# Designing a minibinder against a PTS sugar transporter subunit IIA

The target is subunit IIA of a PTS sugar transporter from Butyricicoccus, or possibly one domain of it.

Target sequence: MTTATFDFMAPATGKCVPIEAVHHSLSDRTLGEGIAIFPNNNTVVAPCNGVITRVSDHAVTLFDSEHDIELLLTADMEAQHHDFQLHVKAGQTVTTGTELFSCDVAAIKAQGGYVDFSCIVTNLPAEEVSVCAGDVETGKTRMFSCSCPMV

The starting binder has 70 residues: QKLSRKKIRRIIRFLRREQRKARREGKNAVIRIKNYTVFVEPGKSLRIVDKDGNERPVTFSELVELLQEQ

Computed backbone of the complex, before any changes:
């Protein structure tokens, strides 16, 4: 049995930092390793094919059944949640680029509010997730890579 | 009695290892944790069965929440 590295592309556009650089519940070591994006756009898209396993008023969980990788995608904002719009539901099959959720980032920022879009790998230890930082563009720039056992 | 945060982290690390093992070996696993039975199957998210017999998918973050409620 061998392992391979699989790249995951940014689900939003903006400045990408490691998740430990933001001070929120998502940086709790229990949740996993990943990134946060300070966004320039409103929409978070699926970074891979998979199935939506859970939705809430601030987050979507996506399971990549090809690689057995669980991704938690969240909007963390101080502004009101009522601008948060889900575009998917639990049980739904999605492909890379499927719109998952959106919010009005410009309106939040105009009010002096905080917003980031985060993507966390919840089922891998940190050493199996290699985070990239810098400016990212939706679907084009790698945000992190994961180790995956080959079946 | 409530599980400590340290014990919950240990359980989550164990489940991560079991899921990767199940993928690597192509075999299912069944794990009992507190009042839950956790099913590990390659290609699928985790599933739980609680003591009421309800089976459903569960995420890792949700499982942390469930274990904290004890």
């Amino acid at each position: 049995m061998t392992t391979a590295t699989f790249d995951f592309m940014a689900p939003a556009t903006g400045k990408c930092v490691p998740i430990e650089a933001v001070h929120h519940s998502l940086s709790d070591r229990t949740l996993g390793e990943g990134i946060a994006i300070f966004p320039n756009n409103n929409t978070v898209v699926a970074p891979c094919n998979g199935v939506i396993t859970r939705v809430s008023d601030h987050a979507v969980t996506l399971f990549d059944s090809e690689h057995d990788i669980e991704l938690l995608l969240t909007a963390d904002m101080e502004a009101q949640h009522h601008d948060f719009q889900l575009h998917v539901k639990a049980g739904q099959t999605v492909t890379t680029g499927t719109e998952l959720f959106s919010c009005d980032v410009a309106a939040i920022k105009a009010q002096g509010g905080y917003v980031d879009f985060s993507c966390i790998v919840t089922n891998l230890p940190a050493e199996e997730v290699s985070v990239c930082a810098g400016d990212v563009e939706t679907g084009k720039t790698r945000m992190f890579s994961c180790s995956c056992p080959m079946v | 009695q409530k599980l400590s945060r340290k014990k919950i982290r240990r359980i989550i690390r164990f489940l991560r290892r079991e899921q990767r093992k199940a993928r690597r070996e192509g075999k299912n696993a069944v794990i009992r944790i507190k009042n839950y039975t956790v099913f590990v199957e390659p290609g699928k998210s985790l599933r739980i069965v609680d003591k009421d017999g309800n089976e459903r998918p569960v995420t890792f973050s949700e499982l942390v929440e469930l274990l904290q409620e004890q």

The site combines strands and loops. The binder's first helix lies against the target's Thr30, its loops around Asp68 and Asn123, and Pro149. The second helix meets the target's Leu31, Arg54, Glu70 and Thr122.

All structures and binding changes here come from a computer model's assessment of predicted interfaces, not from measurement. Each variant is compared with the working design, the best one up to that point.

## F60L

F60L is predicted to bind much worse. In the binder's second helix, Phe60 rests against target Glu70, Thr122 and Asn123, and its backbone hydrogen-bonds to Glu70. The variant cannot be placed reliably, but leucine probably fills this space less well than a flat ring.

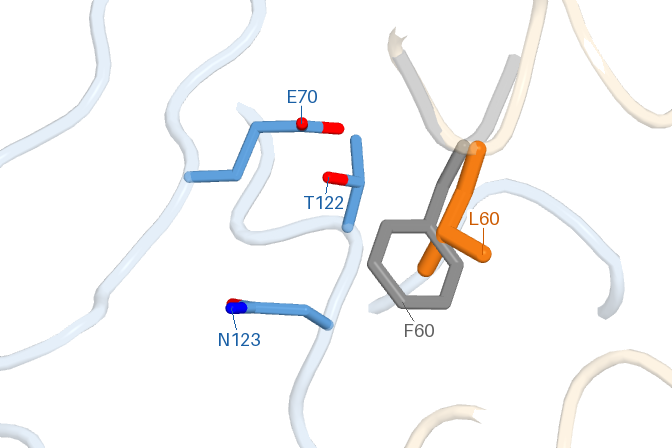
F60L laid onto the earlier pose near target Glu70, Thr122 and Asn123, with the old side chain gray, the new one orange and target residues blue. The close-ups each come from a single predicted structure, whose polar contacts are dashed; the text goes by what most predictions agree on, which may be fewer bonds.

## E62W

With E62W, predicted affinity decreases sharply. Binder Glu62, also in the second helix, lies against target Arg54. Tryptophan adds bulk and removes a complementary charge. Either could matter, and no dependable complex emerges to distinguish them.

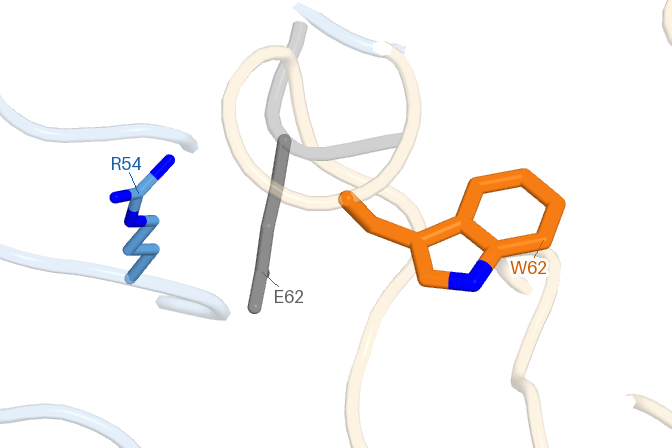
E62W superimposed on the earlier pose beside target Arg54.

## E65Q

E65Q also brings a large decrease in predicted affinity. Binder Glu65 forms a salt bridge with target Arg54, whereas the variant's position is uncertain. Glutamine is nearly the same size but neutral, which suggests that the charge matters.

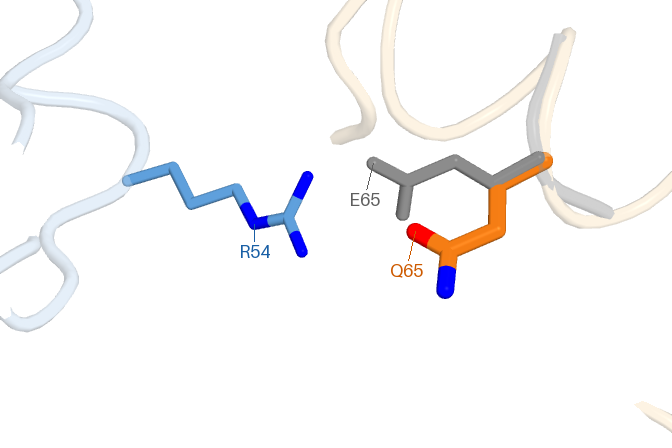
E65Q laid onto the earlier pose beside target Arg54.

## R23P

R23P is predicted to bind far worse, with no trustworthy placement. Arg23, in the binder's first helix, forms a salt bridge with target Asp68, hydrogen-bonds to the backbone of Glu66 and Pro149, and touches His67, Cys148 and Val151. Proline cannot supply those polar contacts and may kink the helix.

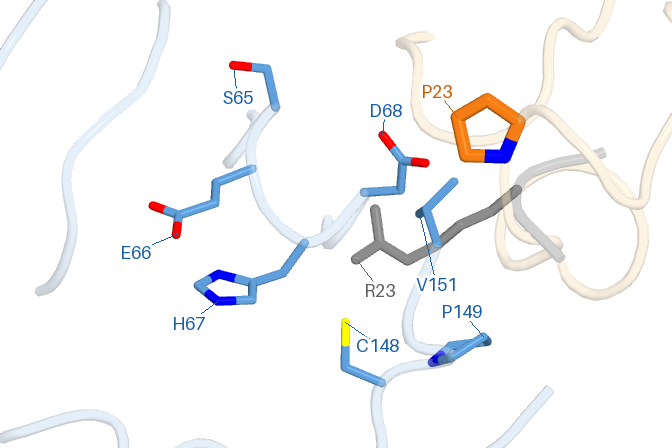
R23P superimposed on the earlier pose near target Glu66, Asp68 and Pro149.

## R24E

Predicted affinity falls steeply with R24E. The neighboring binder residue Arg24 only leans on target Met1, and the variant has no settled position, so the contacts explain little. A negative charge may be unwelcome near this acidic part of the target.

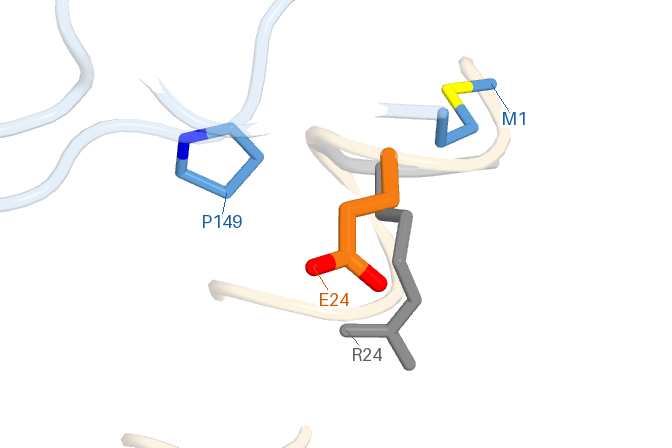
R24E laid onto the earlier pose near target Met1 and Pro149.

## R23Y and F60N

Together, R23Y and F60N are predicted to bind much worse. Tyrosine gives up the charge that pairs with target Asp68, and asparagine removes the ring beside target Thr122 and Asn123. No reliable complex results, and the loss cannot be assigned to either swap.

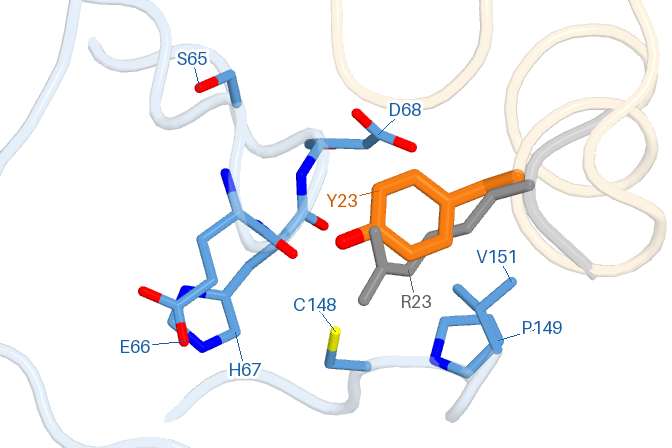
R23Y superimposed on the earlier pose near target His67, Asp68 and Pro149.

## R23Q

For R23Q, the decrease in predicted affinity is again large, and the binding mode is unresolved. Glutamine suits a helix and can donate hydrogen bonds, but it is shorter than arginine and cannot form a salt bridge with target Asp68.

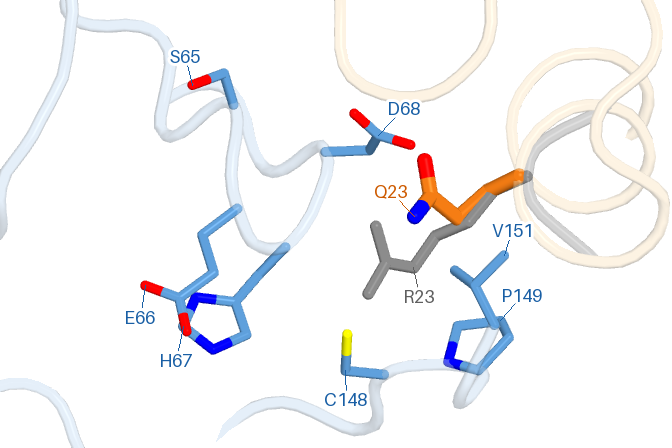
R23Q laid onto the earlier pose near target Glu66, Asp68 and Pro149.

## R23K

R23K is predicted to bind far worse and also lacks a clear placement. Lysine keeps the positive charge, so charge alone seems insufficient. Arginine's broad guanidinium group is probably better able to engage target Asp68 and nearby backbone carbonyls at once.

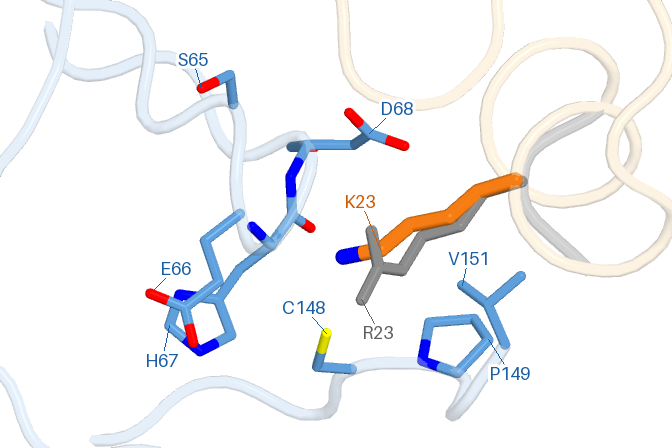
R23K superimposed on the earlier pose near target Glu66, Asp68 and Pro149.

## G43R

G43R greatly decreases predicted affinity. Gly43 sits in a binder loop and hydrogen-bonds through its backbone to target Asp68. Arginine might crowd this close approach or strain the loop, though the variant's structure is too uncertain to tell. The starting sequence remains the working design.

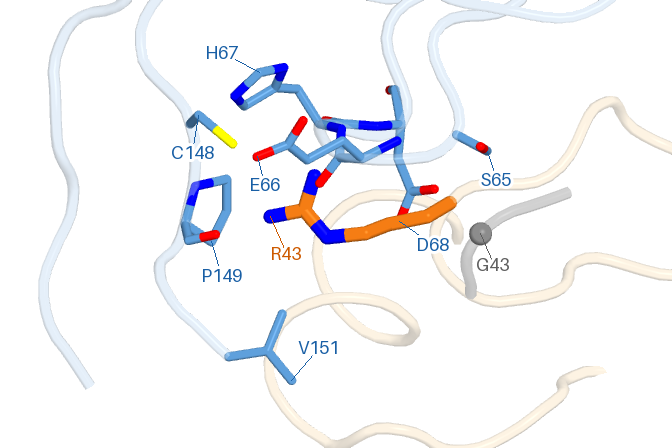
G43R laid onto the earlier pose near target Ser65, Glu66 and Asp68.

## R13E

R13E is predicted to bind much better. Arg13, in the binder's first helix, has no persistent contact with the target, and Glu13 only grazes target Pro125. Nearby, binder Arg16 gains a hydrogen bond to the backbone of target Leu31.

Glutamate may ease repulsion within this arginine-rich helix and help position Arg16, although the contacts do not fully explain so large a gain. R13E enters the working design.

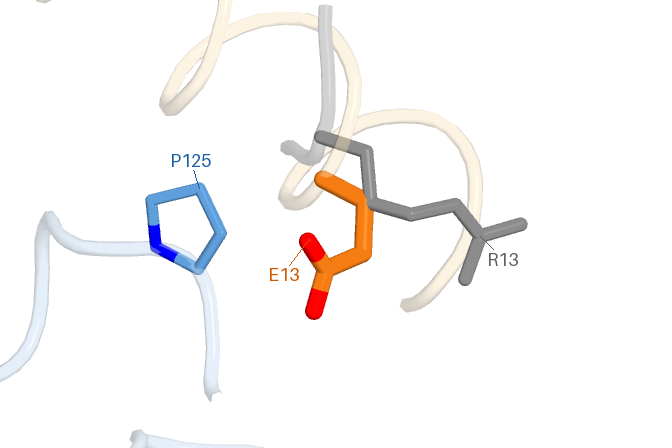
R13E beside target Pro125.

## R24M

With R24M, predicted affinity decreases. Methionine lies against target Pro149, where the arginine touched Met1. Binder Arg20 also trades contact with target Leu124 for Glu128. Since both neutral and acidic replacements lose ground, a positive charge may help at position 24. Arg24 stays.

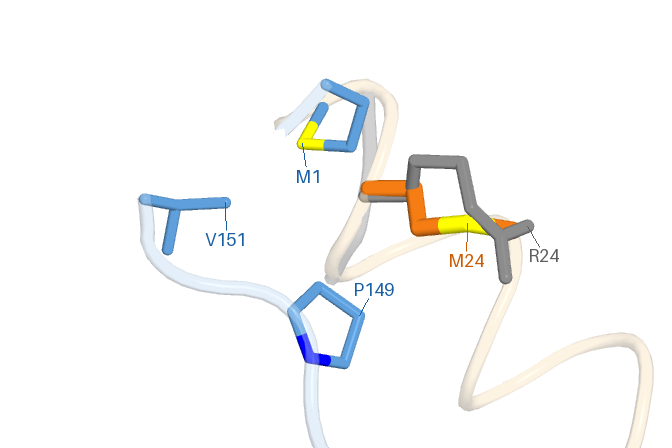
R24M near target Met1, Pro149 and Val151.

## S45P

S45P is predicted to bind better. Ser45, in a binder loop, touches target Phe63, and proline keeps that contact while also reaching Thr53. Its nonpolar ring suits an aromatic neighbor and may stiffen the loop. The working design now carries R13E and S45P.

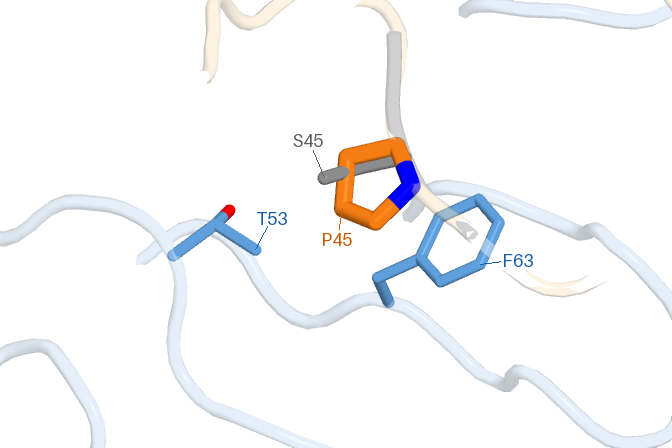
S45P beside target Thr53 and Phe63.

## E62I

Predicted affinity drops sharply with E62I. Isoleucine still touches target Arg54, but binder Thr59 loses its contact there. Binder Arg9 and Arg24 also lose touch with target Thr30 and Pro149, respectively. As with tryptophan, the likely problem is a nonpolar group replacing an acid beside a positive charge. Glu62 is retained.

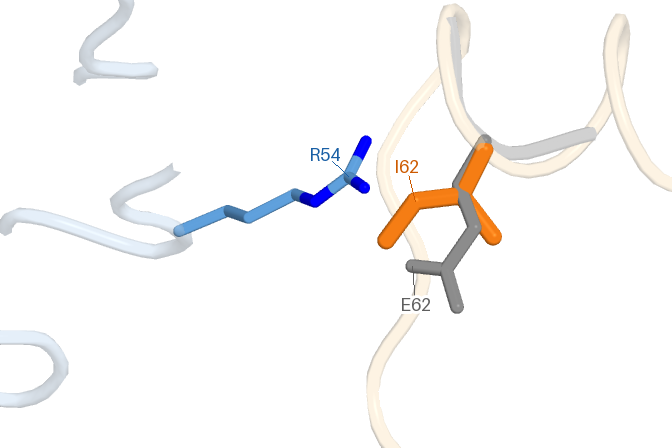
E62I beside target Arg54.

## Q19K

Q19K leaves predicted affinity essentially unchanged. In the binder's first helix, Gln19 hydrogen-bonds to target Asn123, while Lys19 instead forms a salt bridge with Asp68. Meanwhile, binder Arg23 loses its own bridge to Asp68, and Arg20 loses hydrogen bonds to the backbone of target His67 and Asp68. The gains and losses appear to cancel, and the swap is not adopted here.

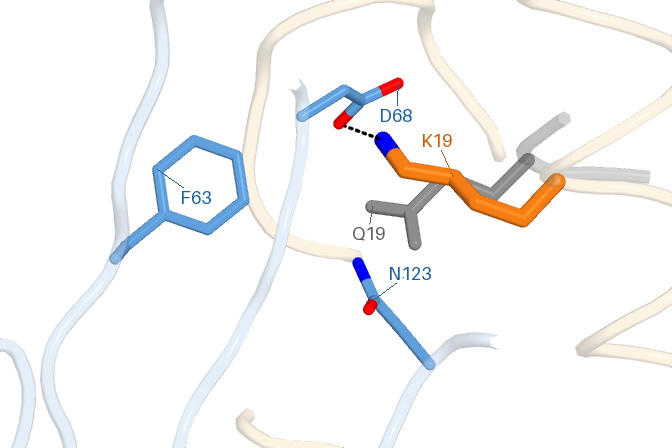
Q19K near target Phe63, Asp68 and Asn123.

## R23F

R23F is predicted to bind worse. Phenylalanine still touches target His67 and Asp68, but loses the salt bridge, the backbone hydrogen bonds and the contact with Pro149. Binder Pro45 also parts from target Thr53. The decrease is smaller than for earlier swaps at position 23, but the working design has changed since then. Arg23 stays.

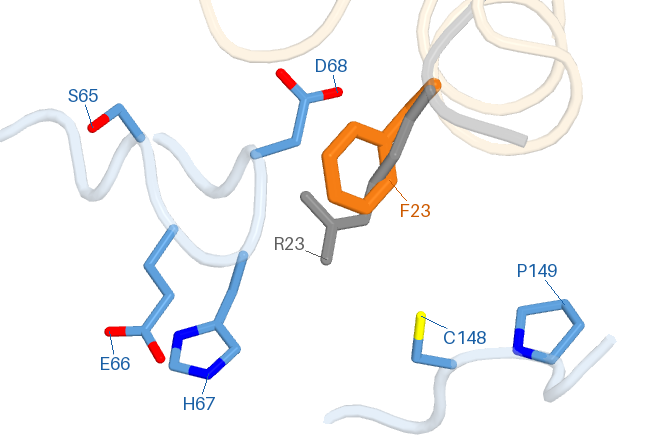
R23F near target His67, Asp68 and Pro149.

## Q19K and R20H

When Q19K is combined with R20H, predicted affinity increases. Lys19 again exchanges the hydrogen bond to target Asn123 for a salt bridge with Asp68. Binder Arg20 had hydrogen-bonded to the backbone of target His67, Asp68 and Ser147 and formed a salt bridge with Glu128. The shorter His20 instead nestles against Pro125, Glu128 and Pro149.

Binder Arg23 keeps its bridge to target Asp68 and gains hydrogen bonds to Asn123 and the Asp68 backbone, while releasing the Glu66 backbone. Histidine may leave it room to rearrange. Q19K alone makes little difference, so the gain appears to need R20H, but whether R20H suffices is untested. Both swaps join the working design.

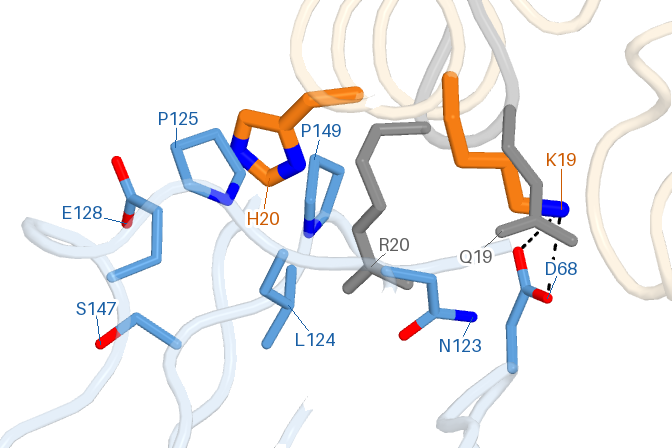
Q19K and R20H near target Asp68, Asn123, Pro125, Glu128 and Pro149.

## K44F

K44F is predicted to bind about as well as the working design. At this binder loop position, lysine and phenylalanine alike only brush target Phe63 and Asp68, so the side chain probably contributes little. Lys44 is kept.

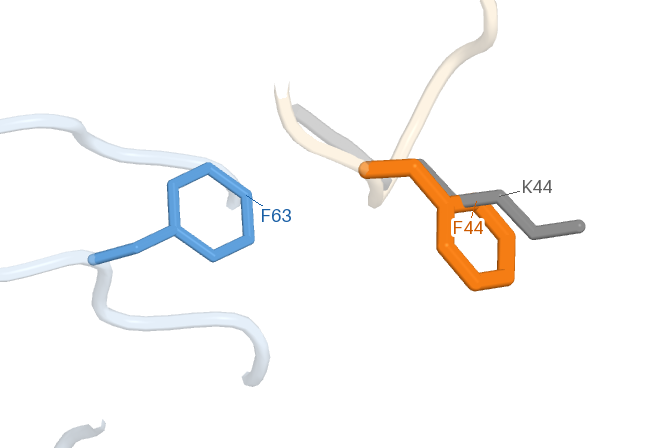
K44F near target Phe63.

## The resulting design

The best design carries R13E, Q19K, R20H and S45P. It has a confidently modelled interface and is predicted to bind much better than the starting binder.

Its sequence is: QKLSRKKIRRIIEFLRREKHKARREGKNAVIRIKNYTVFVEPGKPLRIVDKDGNERPVTFSELVELLQEQ

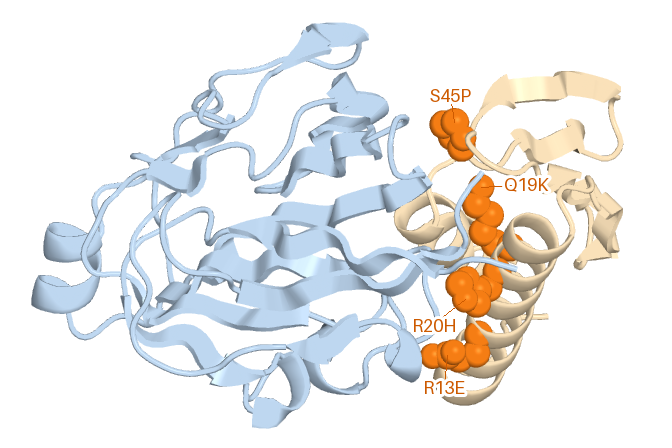
The whole final complex, with the target pale blue, the binder pale orange and side chains that differ from the start as orange spheres.

## What this target wants from a binder

Around target Asp68 and Asn123, the predictions favor arginine at binder position 23, with Lys19 and His20 as a pair and Arg24 alongside. Binder Arg16 links backbone groups at target Thr30, Leu31 and Thr122, though it is never varied. Near it, glutamate is favored over arginine at position 13.

On the second helix, the predictions favor the acids Glu62 and Glu65 facing target Arg54, and the ring of Phe60 against Thr122 and Asn123. In the binder loop, they favor glycine at 43 beside target Asp68 and proline at 45 beside Phe63, while position 44 accepts lysine or phenylalanine.

The changes to avoid, by these predictions, are neutralizing the acids facing target Arg54, shrinking binder Phe60, placing a long side chain at 43, removing the positive charge at 24, and replacing Arg23, even with lysine.